Q: The target is a bacterial transporter, or possibly one domain of it: MSQFIATIKKINSIDSLNIVEFSFCNQTLKMMSLDLSKDVQIDKKVKLSVNPSNIIIAKDFFGEISLSNQLVATINSIENGELLSSVILNIENIYFESIITVDSSKRMNLQKGDKVTMLIKASNLSIEEILND

The starting binder is a nanobody: QVQLVESGGGLVQPRGSLRLSCAASGFTPNFFRHSWYRQAPGKEREMVSTIRILIGEENYSDSVKGRFTISRDNAKNTVYLHMNSLKPEDTAVYYCNAIGTSGEPWGQGTQVTVSS

Computed backbone of the complex, before any changes:
Amino acid sequence: MSQFIATIKKINSIDSLNIVEFSFCNQTLKMMSLDLSKDVQIDKKVKLSVNPSNIIIAKDFFGEISLSNQLVATINSIENGELLSSVILNIENIYFESIITVDSSKRMNLQKGDKVTMLIKASNLSIEEILND
Amino acid sequence: QVQLVESGGGLVQPRGSLRLSCAASGFTPNFFRHSWYRQAPGKEREMVSTIRILIGEENYSDSVKGRFTISRDNAKNTVYLHMNSLKPEDTAVYYCNAIGTSGEPWGQGTQVTVSS
């Protein structure tokens, strides 16, 4: 799991549906949740998590895509295995692991230093822990 | 901040064995990957072995494949390099490296010398 710290900035709810907005590295993230703890409150810091297989990489992509979380990142390193590649992304010295097929990594010619867009669907982002410090 | 400390280096005879350890200290929530690198005098640092934590996949450079094994003890947050059938060409400073959410720490290195 890739985990990182963010600050809750906005909560929009209708019935059980919640859209939570966070600040992370001066960028906005959105999480969609059908179950939200009462302890989730504006201005609290949280540890967010995302499955590495749900971190999508776009390189030189132009157009619109419905994924809510689109973060500029730099590729720190790539480890190509037999079937899967581990791509480490860097956003202001916070690192994320994306796991993709090795065929995709090679087809996209992903290399250390590439500037890419890290994509995360709002429903794939979750609160792992509410930080009380 | 995370610190990595290597141990287990030393002087060994050809065809001998050594086990290197890399222990993490400080707060270490999760690493994505641990690696061993080595650097012989006058040469560039080269990858020896990697282990990807989530999927457990191991990778080895061609020069050590079949002779070295990387492993991890999750309970101790320690990574090992089991080196067998050592050759004089394996003489180098061995560094452990990891990468996780908060950075890519390196150890200070441990010397391995295989007598000729």

Where do they meet?

A: Mostly on the target's strands, where nonpolar I88 and aromatic Y95 and F96 lie near acidic E79 and E97. Numbering is sequential along each chain. All structures and binding effects here are predictions, not measurements.

Q: Assess whether R52W damages binding to the target.

A: It doesn't; predicted binding improves. In CDR2, arginine hydrogen-bonds to the backbone of target E79 and L84. Tryptophan instead lies across S77, I78, E79, S86 and I88 and hydrogen-bonds to E79, probably burying more surface. This candidate becomes the parent sequence, on which further substitutions are made.

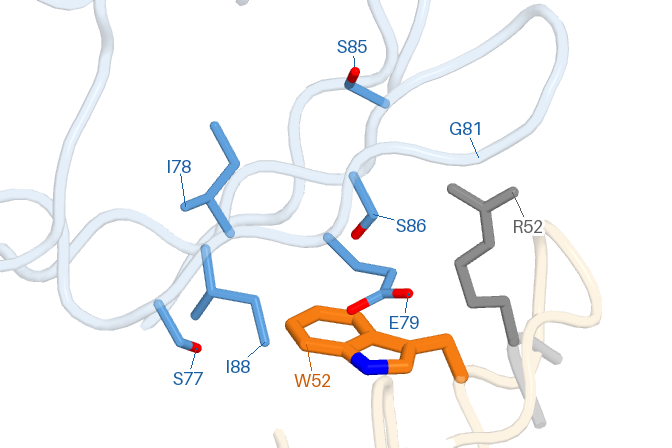
Binder R52W near target S77, E79 and I88, with the old side chain gray, the new one orange and target residues blue. These views use one predicted model apiece and draw its polar contacts as dashes; the text counts only contacts that most of the models share.

Q: What's the binding verdict on I55S?

A: Unfavorable: much weaker predicted binding. This CDR2 isoleucine rests against target E79 and S86; with serine, the binder cannot be placed reliably. The position seems to need nonpolar bulk.

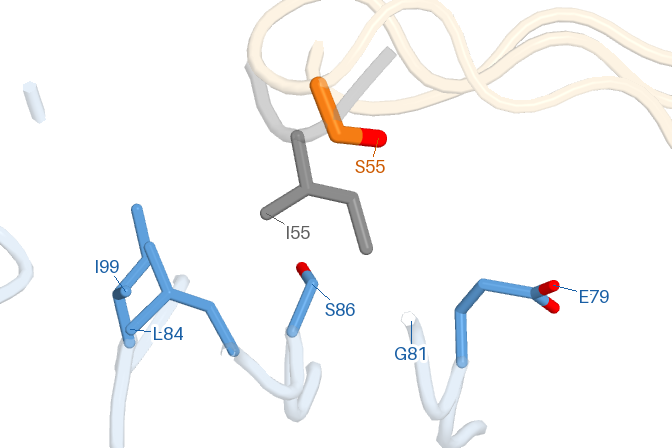
Binder I55S near target E79, L84 and S86.

Q: Relative to the parent sequence, is L54R tighter or looser?

A: Tighter, as modelled, and it is kept. Arginine in CDR2 preserves leucine's contacts with target P52 and I99 and turns packing against E97 into a salt bridge, so complementary charge may help. Binder T101 gains packing with target Q3 but loses its backbone hydrogen bond to Y95.

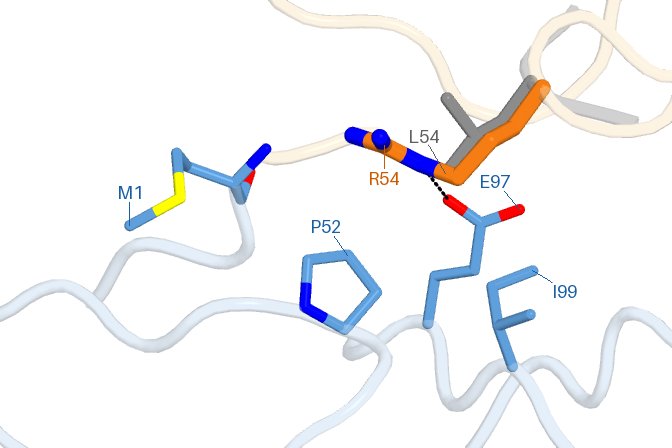
Binder L54R near target P52, E97 and I99.

Q: Suppose someone swaps in F32R. Is that an upgrade?

A: No, a large predicted downgrade, with no dependable pose. This CDR1 phenylalanine sits on target I88, Y95, F96 and E97, a largely hydrophobic patch that presumably resists a buried charge.

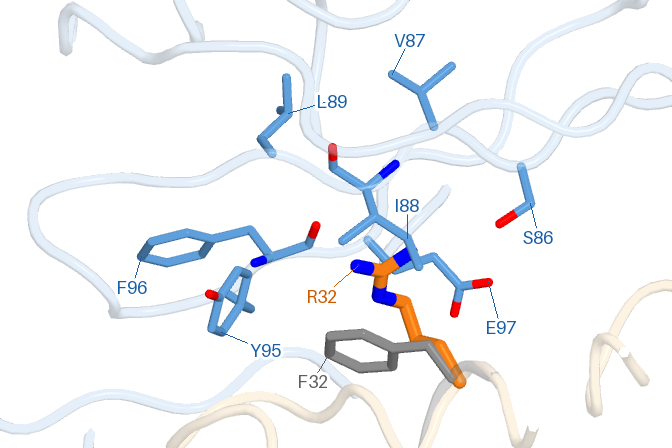
Binder F32R, overlaid on the earlier pose, near target I88, Y95 and F96.

Q: Verdict on F27K with I99L?

A: Neutral in the prediction, so neither is kept. In CDR1, lysine grazes target E129, where phenylalanine has no stable contact. In CDR3, leucine meets target I88 and Y95 as isoleucine does. Gains and losses elsewhere may cancel.

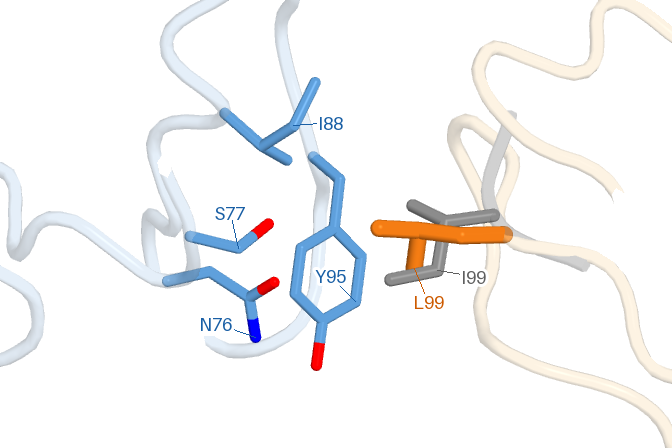
Binder I99L near target I88 and Y95.

Q: Assess whether N59Y damages binding.

A: It does; predicted binding suffers badly. The CDR2 asparagine hydrogen-bonds to target E79, while tyrosine finds no lasting partner. That short polar link appears valuable, since binder T101 regaining its bond to target Y95 doesn't compensate.

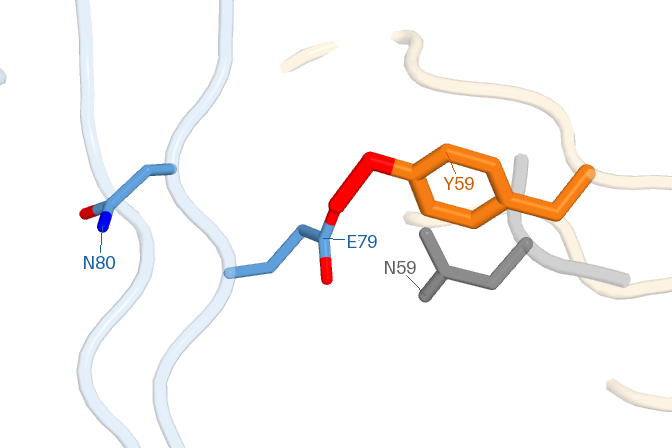
Binder N59Y near target E79 and N80.

Q: What's the binding verdict on F32I with I55L?

A: Unfavorable: weaker computed binding. Binder I32 keeps target I88 and E97 but loses Y95 and F96, while binder L55 adds target L84 to E79 and S86. Lost aromatic packing is a plausible cause, though neither substitution is isolated.

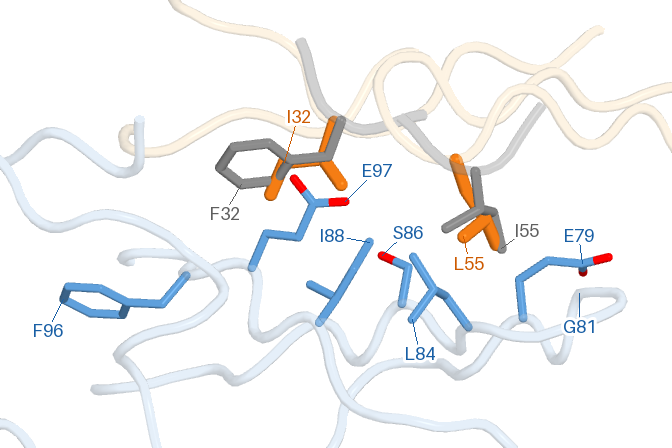
Binder F32I and I55L near target L84, I88 and F96.

Q: Does E57S with T101S bind more tightly or loosely than the parent sequence?

A: More tightly, by prediction, and both carry forward. In CDR2, serine removes a negative charge beside target E79 while still touching it. In CDR3, threonine contacts target S2 and Q3; serine hydrogen-bonds to Q3's backbone and restores the backbone bond with Y95. Binder F32 also reaches target S2. Either substitution, or both, could be responsible.

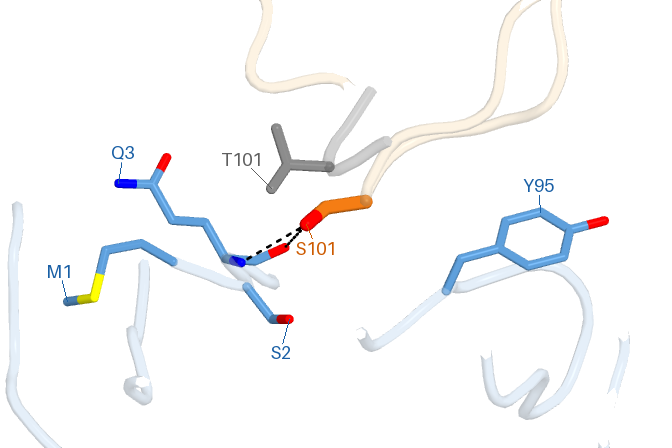
Binder T101S near target S2, Q3 and Y95.

Q: Would swapping in I99Y be an upgrade?

A: No, a steep computed downgrade. Tyrosine retains isoleucine's contacts with target I88 and Y95 and adds a hydrogen bond to N76. Binder R33 and W52 lose target S77, but other contacts form, so the contacts don't clearly explain the drop.

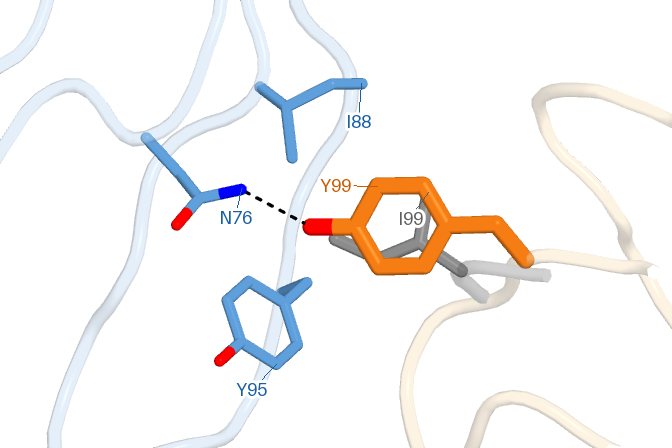
Binder I99Y near target N76, I88 and Y95.

Q: Verdict on S101P with G103K?

A: Detrimental, as predicted for the pair. Proline still touches target Q3 but loses serine's hydrogen bonds to Q3 and Y95, consistent with having neither a hydroxyl nor a backbone NH. Binder position 103, also in CDR3, only brushes target Y95 either way. Binder N30 and F32 lose target M1 and S2, respectively.

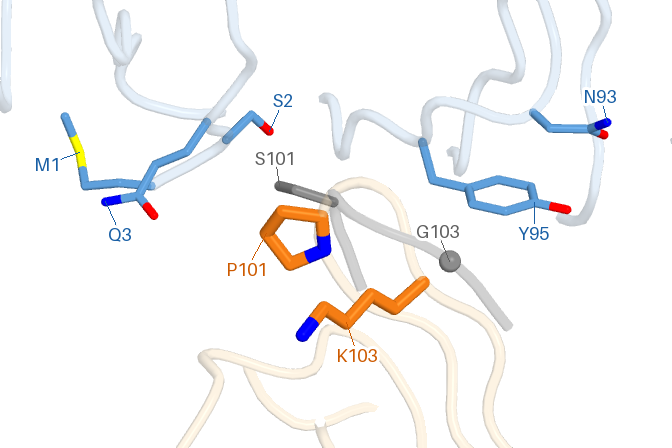
Binder S101P and G103K near target Q3 and Y95.

Q: Assess whether N30H damages binding.

A: It doesn't; predicted binding is stable. Histidine trades this CDR1 asparagine's hydrogen bond to the backbone of target M1 for glancing contact with M1 and Q3, suggesting the bond is dispensable. The parent sequence stays.

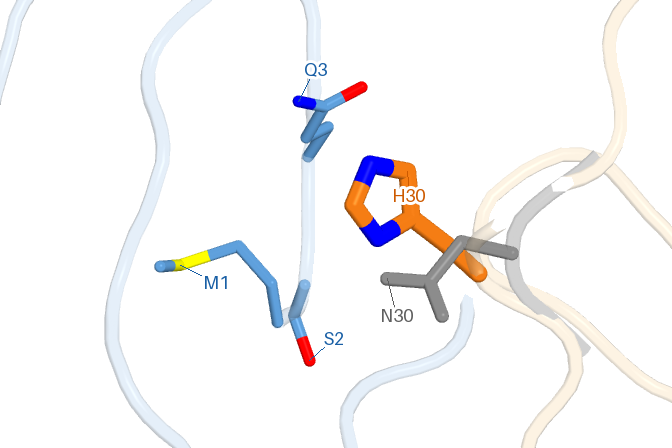
Binder N30H near target M1 and Q3.

Q: What's the binding verdict on S57R with G103N?

A: Unfavorable: weaker modelled binding. Where serine simply touches target E79, arginine adds a salt bridge and reaches G81. Binder N103, like glycine, skims target Y95. These contacts leave the loss unexplained.

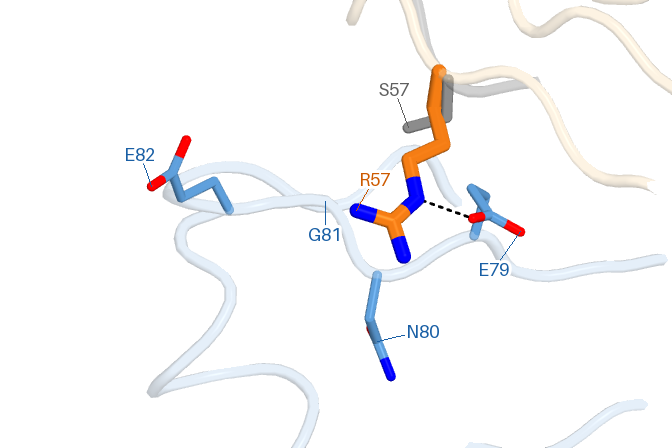
Binder S57R near target E79 and G81.

Q: Is G103S with E104L tighter or looser than the parent sequence?

A: Looser, by prediction. Both original CDR3 residues graze target Y95; serine still does, but leucine makes no consistent contact. The cost may be indirect, as binder N30 loses its bond to target M1 and binder S101 its packing against target Q3.

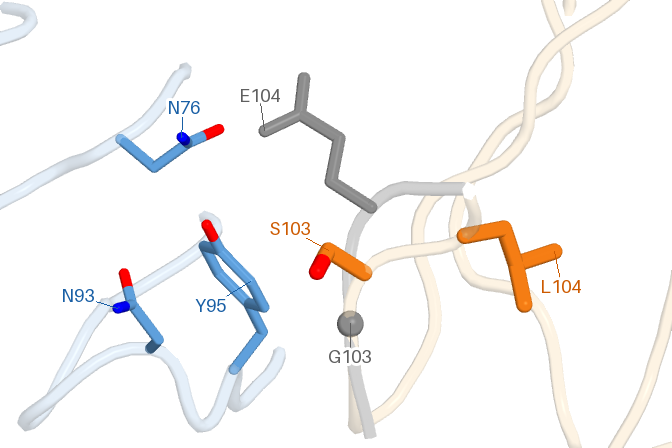
Binder G103S and E104L near target N76, N93 and Y95.

Q: Suppose someone swaps in F32T and S101Y. An upgrade?

A: No, a major predicted downgrade. Threonine keeps only target E97 from phenylalanine's patch. Tyrosine touches target Q3 without serine's hydrogen bonds to Q3 and Y95. Both may hurt, despite binder E104 now engaging target Y95.

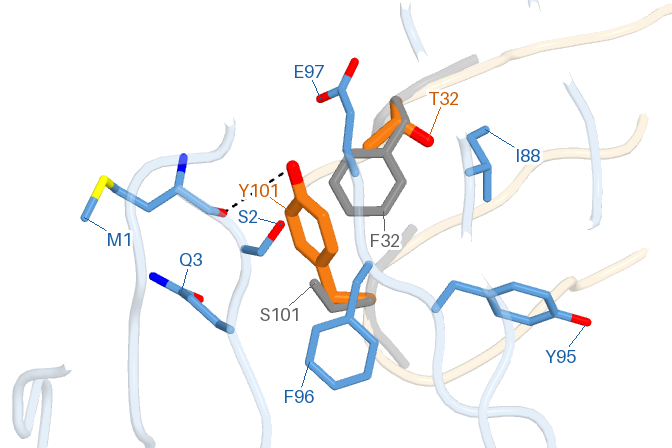
Binder F32T and S101Y near target Q3, Y95 and E97.

Q: Verdict on R54K?

A: Neutral, as computed, so arginine stays. Lysine keeps target I99 but loses P52, while binder I55 gains target I99. Arginine's salt bridge to target E97 is already absent in this parent sequence, so that particular pairing seems inessential.

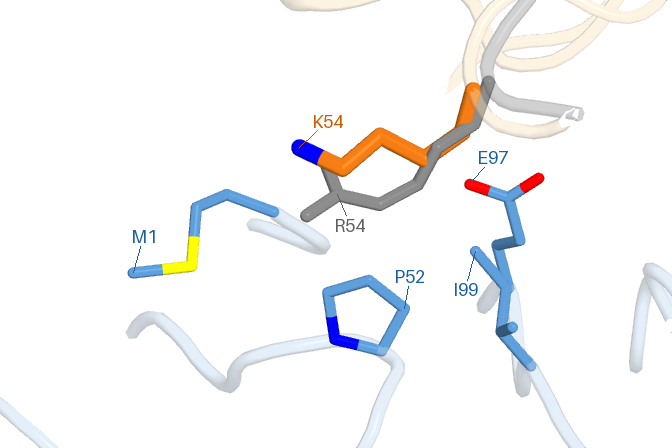
Binder R54K near target P52, E97 and I99.

Q: Assess whether F32W damages binding.

A: It doesn't; modelled binding holds steady, and phenylalanine stays. Tryptophan covers the same target residues, S2, I88, Y95, F96 and E97, suggesting either aromatic ring serves. Binder S101 loses its backbone bond to target Y95 without evident net cost.

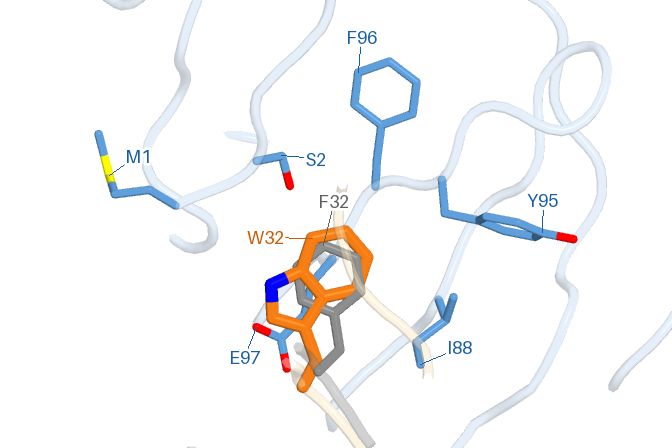
Binder F32W near target I88, Y95 and F96.

Q: What's the binding verdict on F32E?

A: Unfavorable: far weaker predicted binding. Glutamate gives up the ring's hydrophobic contacts and touches only target E97, whose like charge probably repels it. Binder S101 also loses its bond to target Y95.

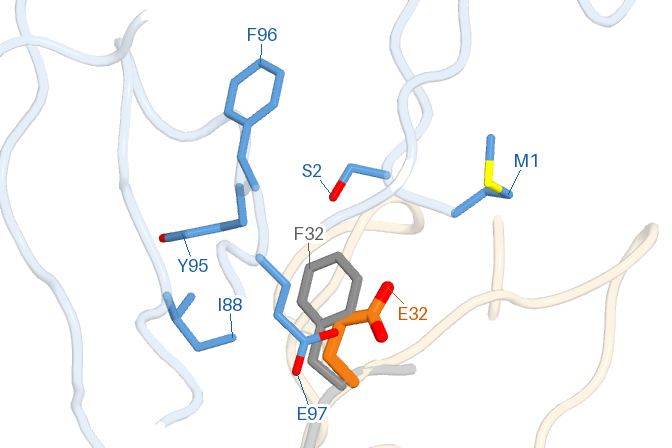
Binder F32E near target Y95, F96 and E97.

Q: Relative to the parent sequence, is F32L with W52K tighter or looser?

A: Far looser in the prediction, with no trustworthy pose. The candidate removes the rings lying on target Y95 and F96 and across S77 to E79. Lost packing is the likely cause, but the substitutions' shares can't be separated.

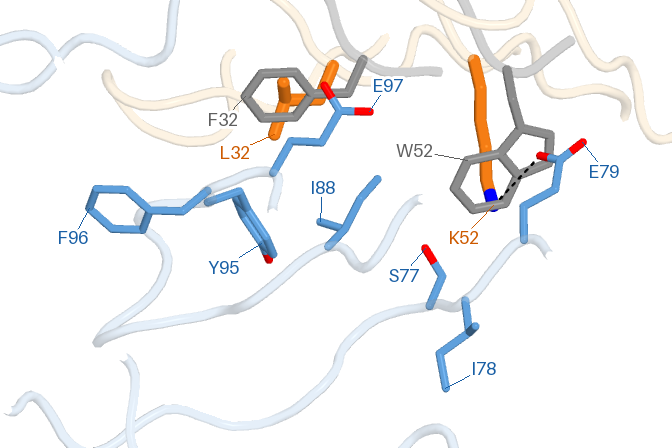
Binder F32L and W52K near target E79, I88 and Y95.

Q: Which candidate is best overall?

A: The one carrying R52W, L54R, E57S and T101S, predicted to bind far better than the start, with a confidently modelled interface: QVQLVESGGGLVQPRGSLRLSCAASGFTPNFFRHSWYRQAPGKEREMVSTIWIRIGSENYSDSVKGRFTISRDNAKNTVYLHMNSLKPEDTAVYYCNAIGSSGEPWGQGTQVTVSS

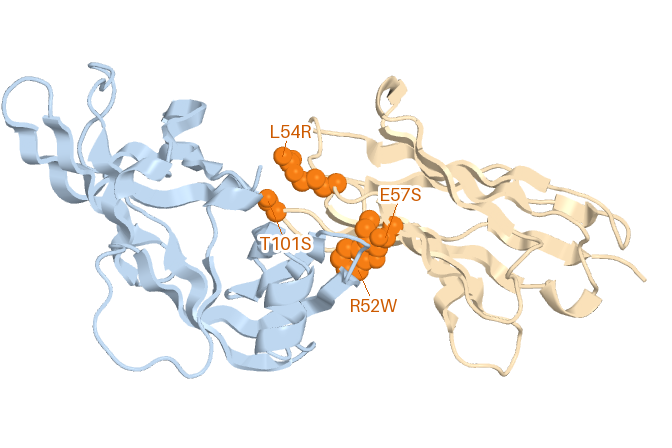
The final complex, with the target pale blue, the binder pale orange and substituted side chains as orange spheres.

Q: What does this target want from a binder?

A: The predictions favor aromatic packing around target I88: phenylalanine or tryptophan at binder position 32, and tryptophan at 52. They favor aliphatic support from isoleucine at binder 55 and isoleucine, or probably leucine, at 99, with arginine or lysine at 54. Small polar residues complete the interface: binder N59 bonds to target E79, and the serines at binder 57 and 101 are favored as a pair.

On the binder, they argue against either charge at 32, serine at 55, and tyrosine at 59 or 99. Smaller nonaromatic residues at 32, arginine at 57, and proline or tyrosine at 101 also look risky, though that evidence comes from paired substitutions. An extra hydrogen bond or salt bridge alone doesn't ensure better predicted binding.